The target is a cupin domain-containing protein from Actinomycetes, possibly a single domain of it.

Target sequence: MPGSVLRLSDSQSVEIRACTAEALELCSAWAPSGSPPPRHWHPRQSERFRVTGGELTVELDGARRVLTEGEEIDVPACTVHRMWNAGAVPATAAWTVRPPLRTTEMFRAVDAGLGPLRAVLLLARFRAEYRIGPVPRRRRTR

Starting minibinder: MLDVKIKSLTEHNGELFVVFRFGDDFIYQPAKLFKKFILKTIEEESKGEYKFTDDEKEFIKEAKKMIKRIERRLKR

Predicted structure:
């Protein structure tokens, strides 16, 4: 059986469909009537979402869109974004993460539960996968 | 002693963040989420559902100071 359902928050869960060296394939579900989660970004991963049911609100670099069934969006690395379901019915999407890095390990750690210290340690541990706050400016050589 | 230390409170794009030092790195957590997690864990400990180690007691002491700073900043 593919992986079990992992809870990422009070309103979002995922199921791991496949993980190869090149990509992590997920099915994500969002409960209705959600609020915007924290903004975040991925230093070395890109993502693609395809809505398979309901509607999904996406904020990408401050620009907001609502995606409906069949619609897709790419999230490049180092791009601040967040997603939630503001609608009245459940939302689902196919989700691809490239490359996977340790994202499955991170999701399992979140699903296992967090105290205040573990939440901070998780952010520190997985800082290659998941960042909150400003995107660092790229340093330039002269 | 824990590897992570509470460093500062900063604002970026209208949102308030607690900044933590982890070795030579800095990590960020939204200040409202930090406050929520800390208060929830204090409640769990008061109910006997969690017991702090000595290192955690010291971290919670500093976290309570940071929560008061957050509350002052949110009032302006």
């Amino acid at each position: 059986m593919p992986g079990s359902v992992l809870r990422l928050s009070d309103s979002q869960s995922v199921e791991i469909r496949a993980c190869t060296a090149e990509a992590l394939e997920l099915c994500s579900a969002w409960a209705p009537s959600g609020s915007p989660p924290p903004r975040h970004w991925h230093p070395r991963q890109s993502e693609r979402f395809r809505v398979t049911g309901g509607e999904l609100t996406v904020e990408l670099d401050g620009a907001r869109r609502v995606l409906t069934e069949g619609e897709e969006i790419d999230v490049p690395a180092c791009t601040v974004h967040r997603m939630w379901n503001a609608g009245a019915v459940p939302a689902t999407a196919a989700w691809t993460v490239r490359p996977p890095l340790r994202t499955t390990e991170m999701f399992r750690a979140v699903d296992a539960g967090l105290g205040p210290l573990r939440a901070v340690l998780l952010l520190a541990r997985f800082r290659a996968e998941y960042r909150i706050g400003p995107v660092p400016r790229r340093r330039r050589t002269r | 002693m824990l590897d992570v230390k509470i460093k500062s409170l900063t604002e970026h794009n209208g949102e308030l963040f607690v900044v933590f030092r982890f070795g030579d790195d800095f990590i960020y957590q939204p200040a409202k989420l930090f406050k929520k997690f800390i208060l929830k864990t204090i409640e769990e400990e008061s109910k006997g559902e969690y017991k702090f180690t000595d290192d955690e007691k010291e971290f919670i002491k500093e976290a309570k100071k940071m929560i008061k700073r957050i509350e002052r900043r949110l009032k302006r």

Every structure and every effect on binding described here comes from computation, and none has been measured in an experiment.

What does K75R, near the end of the binder's second helix, do?

Prediction: Binding is essentially unchanged. Neither lysine nor arginine makes lasting contact with the target from here, and the swap preserves the positive charge. The starting sequence remains the working design.

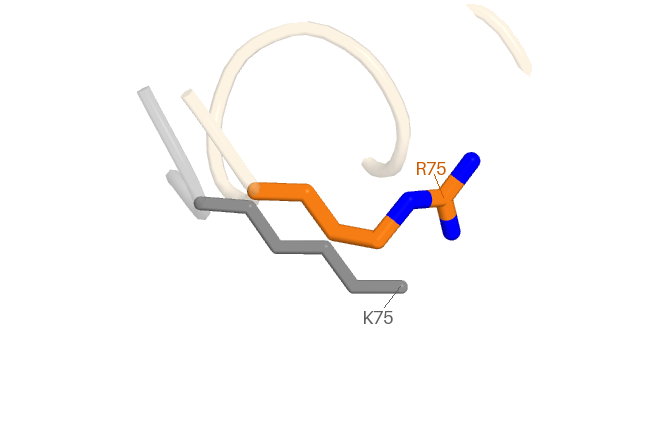
The K75R swap, with no target residue near enough to draw; close-ups show the old side chain in gray, the new one in orange and target residues in blue. Dashes in these pictures mark polar contacts in a single prediction; the text follows the consensus of the predictions, so the two can differ.

How does F17V, in the binder's second strand, fare?

Prediction: This mutant has reduced binding. F17 rests against I132 and G133 in a target loop, and the shorter valine loses touch with both. The binder's H12 picks up G133 and its Y28 picks up I132, but apparently neither makes up for the missing ring. F17 stays.

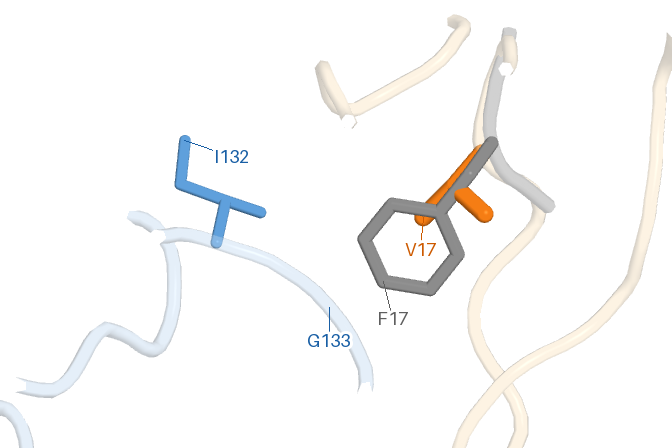
F17V beside target residues I132 and G133.

What about F26Q, in the third strand?

Prediction: Binding holds about level. F26 hydrogen-bonds to target R131 through its backbone, while glutamine only grazes that residue. Elsewhere, the binder's F59 gains contact with target V120 and its F17 loses I132. The ring at position 26 seems to contribute little, but the swap offers no advantage and is not kept.

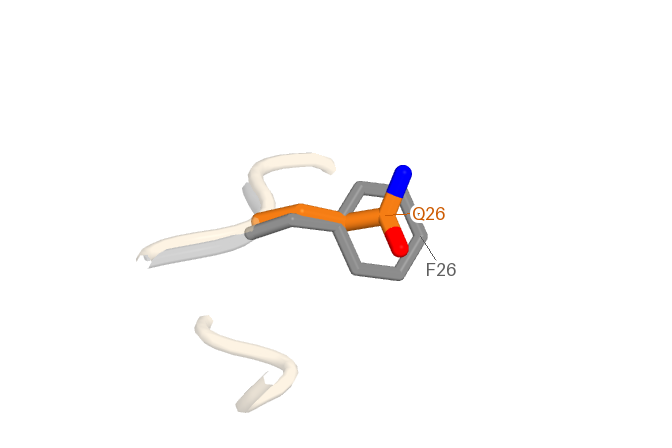
F26Q, with no target residue close enough to show.

Further along that strand, what happens with P30A?

Prediction: Binding is sharply reduced. P30 nestles against target P38 and I132, whereas the alanine mutant cannot be placed on the target with confidence. Proline supplies both a nonpolar ring and a constrained backbone, and either could matter in this design. The working design keeps it.

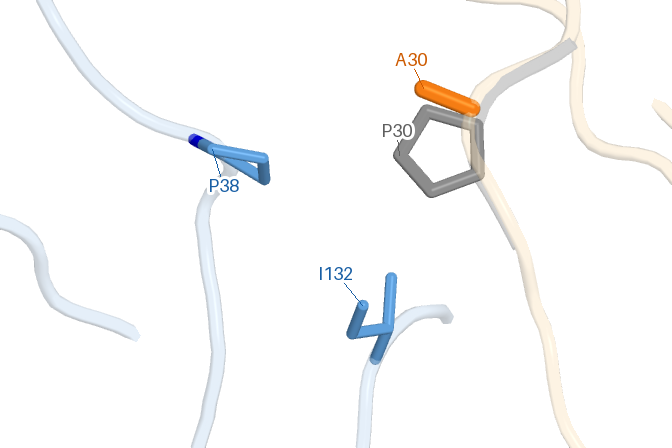
P30A superimposed on the earlier design's pose, with target P38 and I132.

What is the effect of Y28A, also in the third strand?

Prediction: A large reduction in binding follows. Y28 lies against target G133 and P134, and with alanine there is no reliable model of the complex. Glycine and proline offer an exposed stretch of backbone and a small ring, a surface that a flat aromatic group can cover and a methyl group probably cannot.

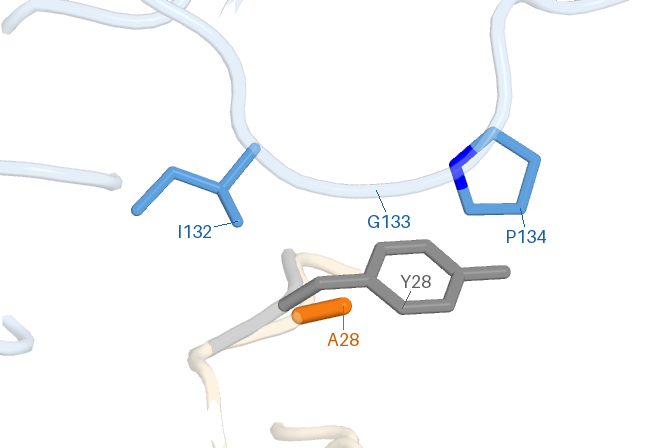
Y28A overlaid on the earlier pose, with target I132, G133 and P134.

And Y28L, at the same position?

Prediction: Here too, binding is greatly reduced. The mutant finds no convincing way to dock, so nothing can be seen to replace tyrosine's contact with target G133 and P134. Leucine is sizeable and hydrophobic, which suggests that the site also asks for a particular shape. Y28 is retained.

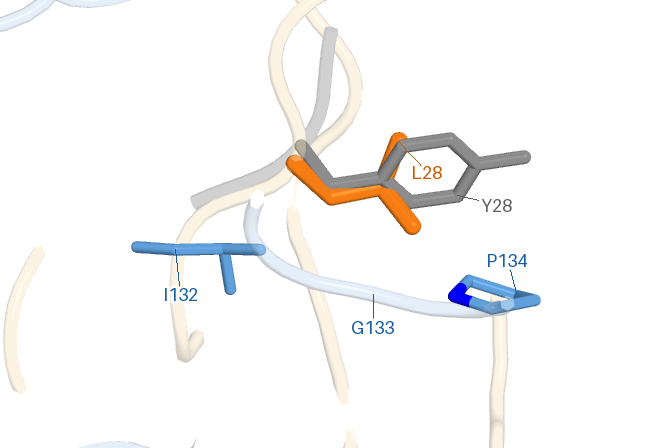
Y28L placed on the earlier pose, next to target I132, G133 and P134.

What comes of L33R, in the binder's first helix?

Prediction: The swap reduces binding heavily. L33 only brushes target P38, yet the arginine mutant has no dependable docked position. So slight a contact does not explain the result. A long, charged side chain might crowd the interface or disturb the binder's own packing, and leucine stays.

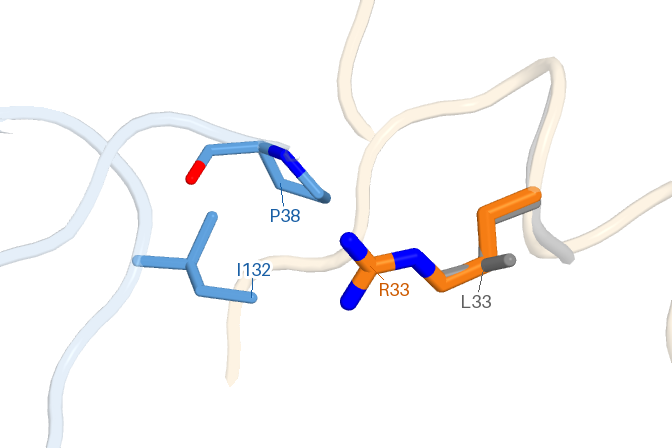
L33R laid onto the earlier pose, with target P38 and I132.

Back in the third strand, what does F26E do?

Prediction: There is no real change in binding. Glutamate keeps the backbone hydrogen bond to target R131, as one might expect of a bond that needs no side chain, and the binder's I27 gains contact with target R127. With glutamine and glutamate both tolerated, position 26 looks permissive. The working design keeps F26.

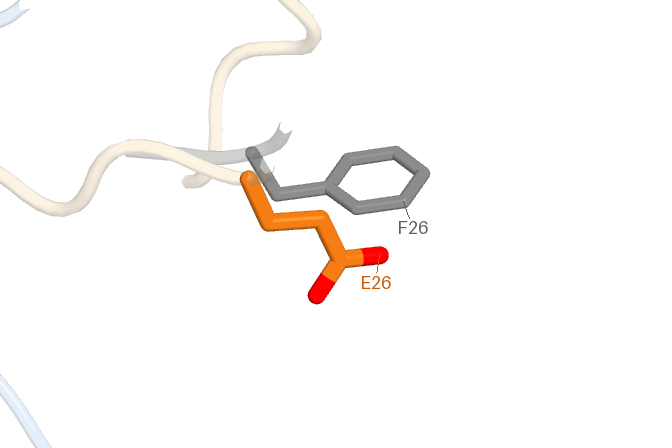
F26E, with no target residue within drawing range.

How does Y28V compare with the working design?

Prediction: Its binding is much reduced. Where tyrosine covers target G133 and P134, valine leaves the whole placement of the binder uncertain. Like alanine and leucine, it lacks a broad, flat face, which is plausibly what this loop needs. Tyrosine remains.

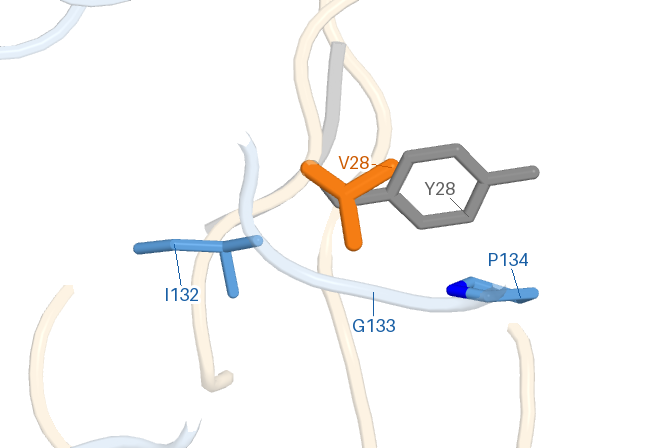
Y28V on the earlier design's pose, alongside target I132, G133 and P134.

What happens with T41K, in the first helix?

Prediction: Binding is reduced by a wide margin. T41 sits against P116 in a target helix, and the lysine mutant yields no trustworthy complex. A compact threonine may fit a close approach between helices that cannot accommodate a long, charged side chain. The swap is dropped.

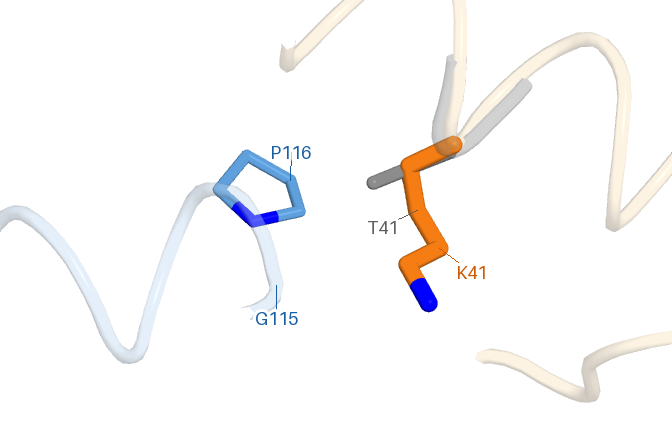
T41K superimposed on the earlier pose, with target G115 and P116.

What about F59V, in the second helix?

Prediction: The mutant shows severely reduced binding. F59 presses on target L117, and with valine the binder no longer settles into a credible pose. Valine is also nonpolar, so the likely problem is lost reach and bulk, whether against the target or within the binder's core. F59 stays.

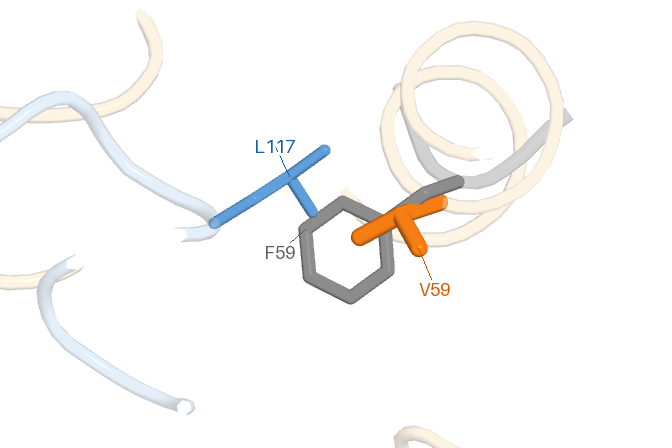
F59V overlaid on the earlier pose, facing target L117.

Returning to the third strand, how does Q29Y fare?

Prediction: Binding is improved. Glutamine and tyrosine both contact target L123, but an aromatic ring offers leucine a broader nonpolar surface than an amide does, which may account for the gain. The binder's I27 also comes into contact with target R127. Q29Y joins the working design.

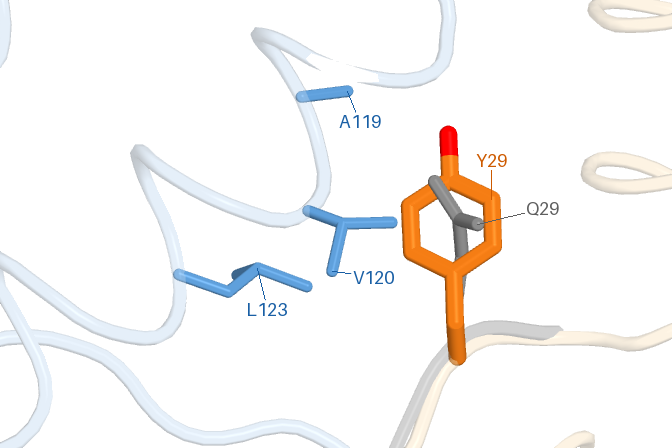
Q29Y with target A119, V120 and L123.

What does E15G, in the second strand, do?

Prediction: Compared with the new working design, binding is reduced. E15 forms a salt bridge with target R39, while glycine makes no stable contact. Losing the charge pair is the simplest explanation, though glycine's flexibility could also loosen the strand. E15 is kept.

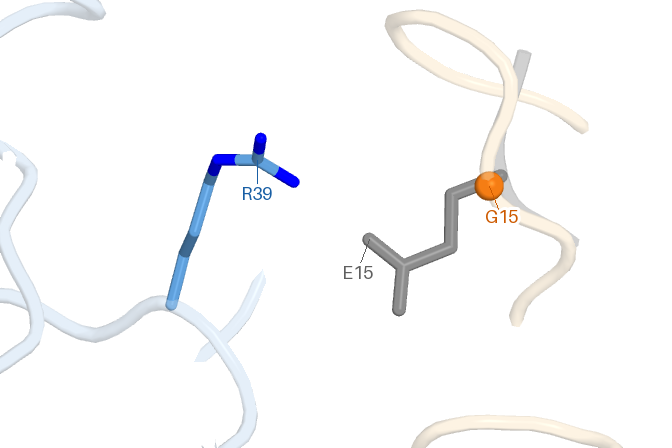
E15G and target R39.

What is the effect of Y28W?

Prediction: Binding is about unchanged. Tryptophan covers target G133 and P134 just as tyrosine does. Elsewhere, the binder's Y50 gains a hydrogen bond to target R118 and its F17 loses G133. Set beside alanine, leucine and valine, this suggests that the aromatic face matters more than tyrosine's hydroxyl. With no clear gain, Y28 stays.

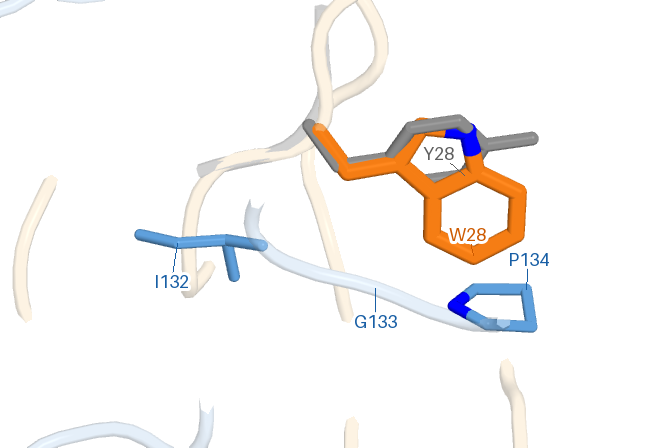
Y28W next to target I132, G133 and P134.

In the first strand, what comes of H12I?

Prediction: This swap leaves binding reduced. Isoleucine still touches target P134, as histidine does, but the binder's F17 loses G133 and its F26 loses the backbone hydrogen bond to R131. New contacts from binder L2 to target L121 and binder Y50 to target R118 apparently do not compensate. Histidine's flat ring may seat the loop better, and it is retained.

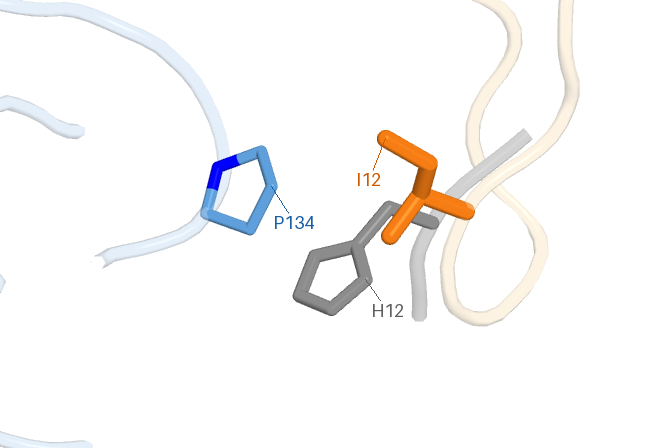
H12I beside target P134.

How does I27V, in the third strand, compare?

Prediction: The mutant has improved binding. I27 touches target L123, A124 and R127, and valine keeps L123 and R127. The binder's Y29 now hydrogen-bonds to the backbone of target A119, and its F37 and I38 reach V120, although its V4 loses L121. Removing a methyl-sized piece may let the target helix settle more snugly. I27V is carried forward with Q29Y.

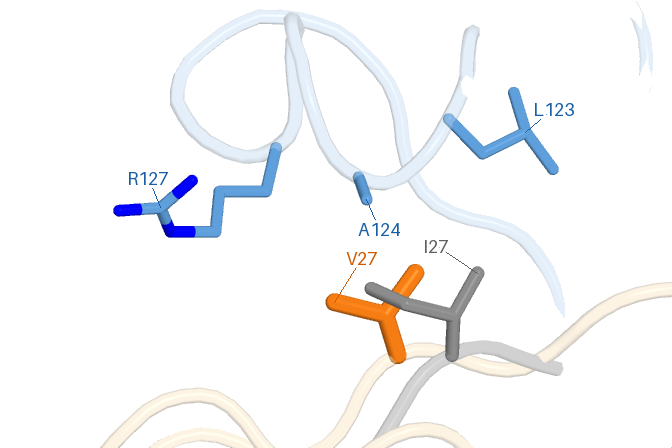
I27V with target L123, A124 and R127.

What happens with K7Y, in the first strand?

Prediction: Binding comes out improved. Neither side chain holds a steady contact with the target, and the only shift is that the binder's F20 loses target V120, so the contacts do not explain the gain. Tyrosine is well suited to β-strands and might steady the binder's sheet. The working design takes up K7Y.

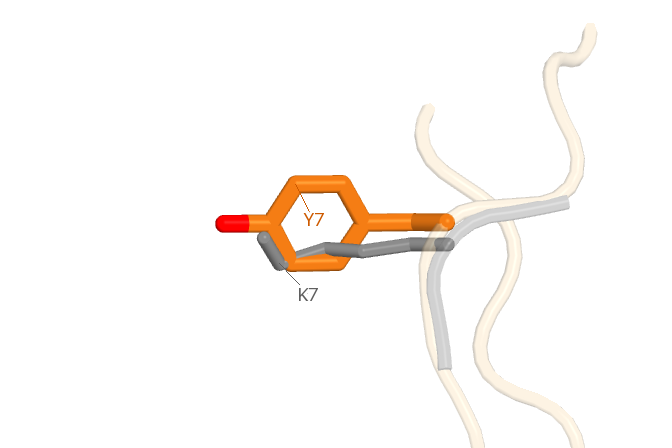
K7Y, with no target residue near enough to appear.

What does F22V, in the second strand, do?

Prediction: The result is improved binding. Valine touches target R127, as phenylalanine does. Nearby, the binder's L2 gains target A124 and R125 and its V4 regains L121, while its F26 loses the backbone hydrogen bond to R131. The smaller side chain may make room for the binder's N-terminal end to lie along the target helix. F22V enters the working design.

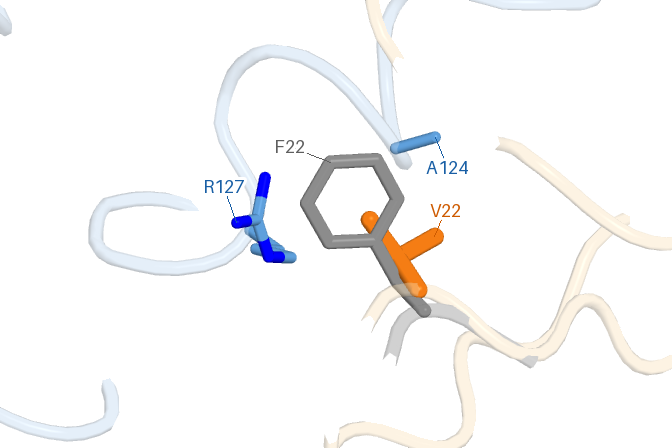
F22V with target A124 and R127.

What about P30D, in the third strand?

Prediction: Binding is effectively unchanged. P30 now rests only on target I132, which aspartate scarcely reaches, and contact with target G133 passes from the binder's H12 to its F17. Given the earlier result with alanine, either aspartate suits this spot better or the intervening swaps have made proline less important. These mutants cannot separate the two ideas, and P30 stays.

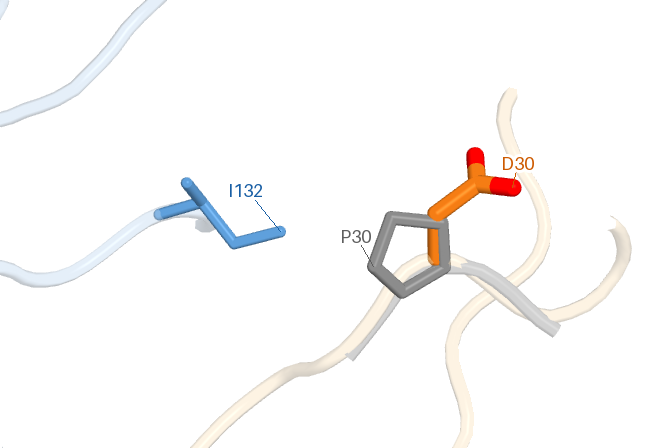
P30D beside target I132.

The best design overall combines K7Y, F22V, I27V and Q29Y. Its predicted binding is greatly improved over the start, and its interface is modelled with confidence.

Final minibinder: MLDVKIYSLTEHNGELFVVFRVGDDFVYYPAKLFKKFILKTIEEESKGEYKFTDDEKEFIKEAKKMIKRIERRLKR

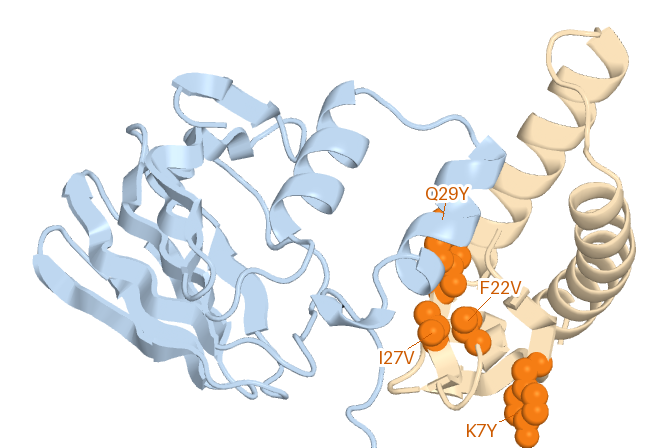
The final complex, with the target in pale blue, the binder in pale orange and side chains that differ from the start as orange spheres.

The predictions favor a binder that grips two neighboring features of this target: the largely nonpolar helical stretch from P116 to R127, and the loop from R131 to P134.

Against the helical stretch, they favor matching size to position. A large hydrophobic residue at binder position 59 covers target L117, V120 and L121, and a compact threonine at 41 meets P116 and L117. Tyrosine at 29 lies over target A119, V120 and L123 and hydrogen-bonds to the A119 backbone. At binder positions 22 and 27, near target R127, valine does better than the larger originals, possibly because it lets neighboring residues close in.

Against the loop, they favor flat rings: tyrosine or tryptophan at binder position 28, phenylalanine at 17 and histidine at 12. Acidic residues can pair with the target's arginines, as binder D25 does with R127 and R131, though that position is never varied. Glutamate at binder position 15 is preferred to glycine, even though its salt bridge to target R39 is not among the final contacts. Binder positions 26 and 75 tolerate the swaps tried, and tyrosine at 7 helps without steadily touching the target.

The modelled results argue against replacing the binder's rings at 12, 17, 28 or 59 with the aliphatic side chains tried, and against long, positively charged residues at 33 or 41. Alanine at 30 is also costly in the starting design, although aspartate is tolerated there in the final one.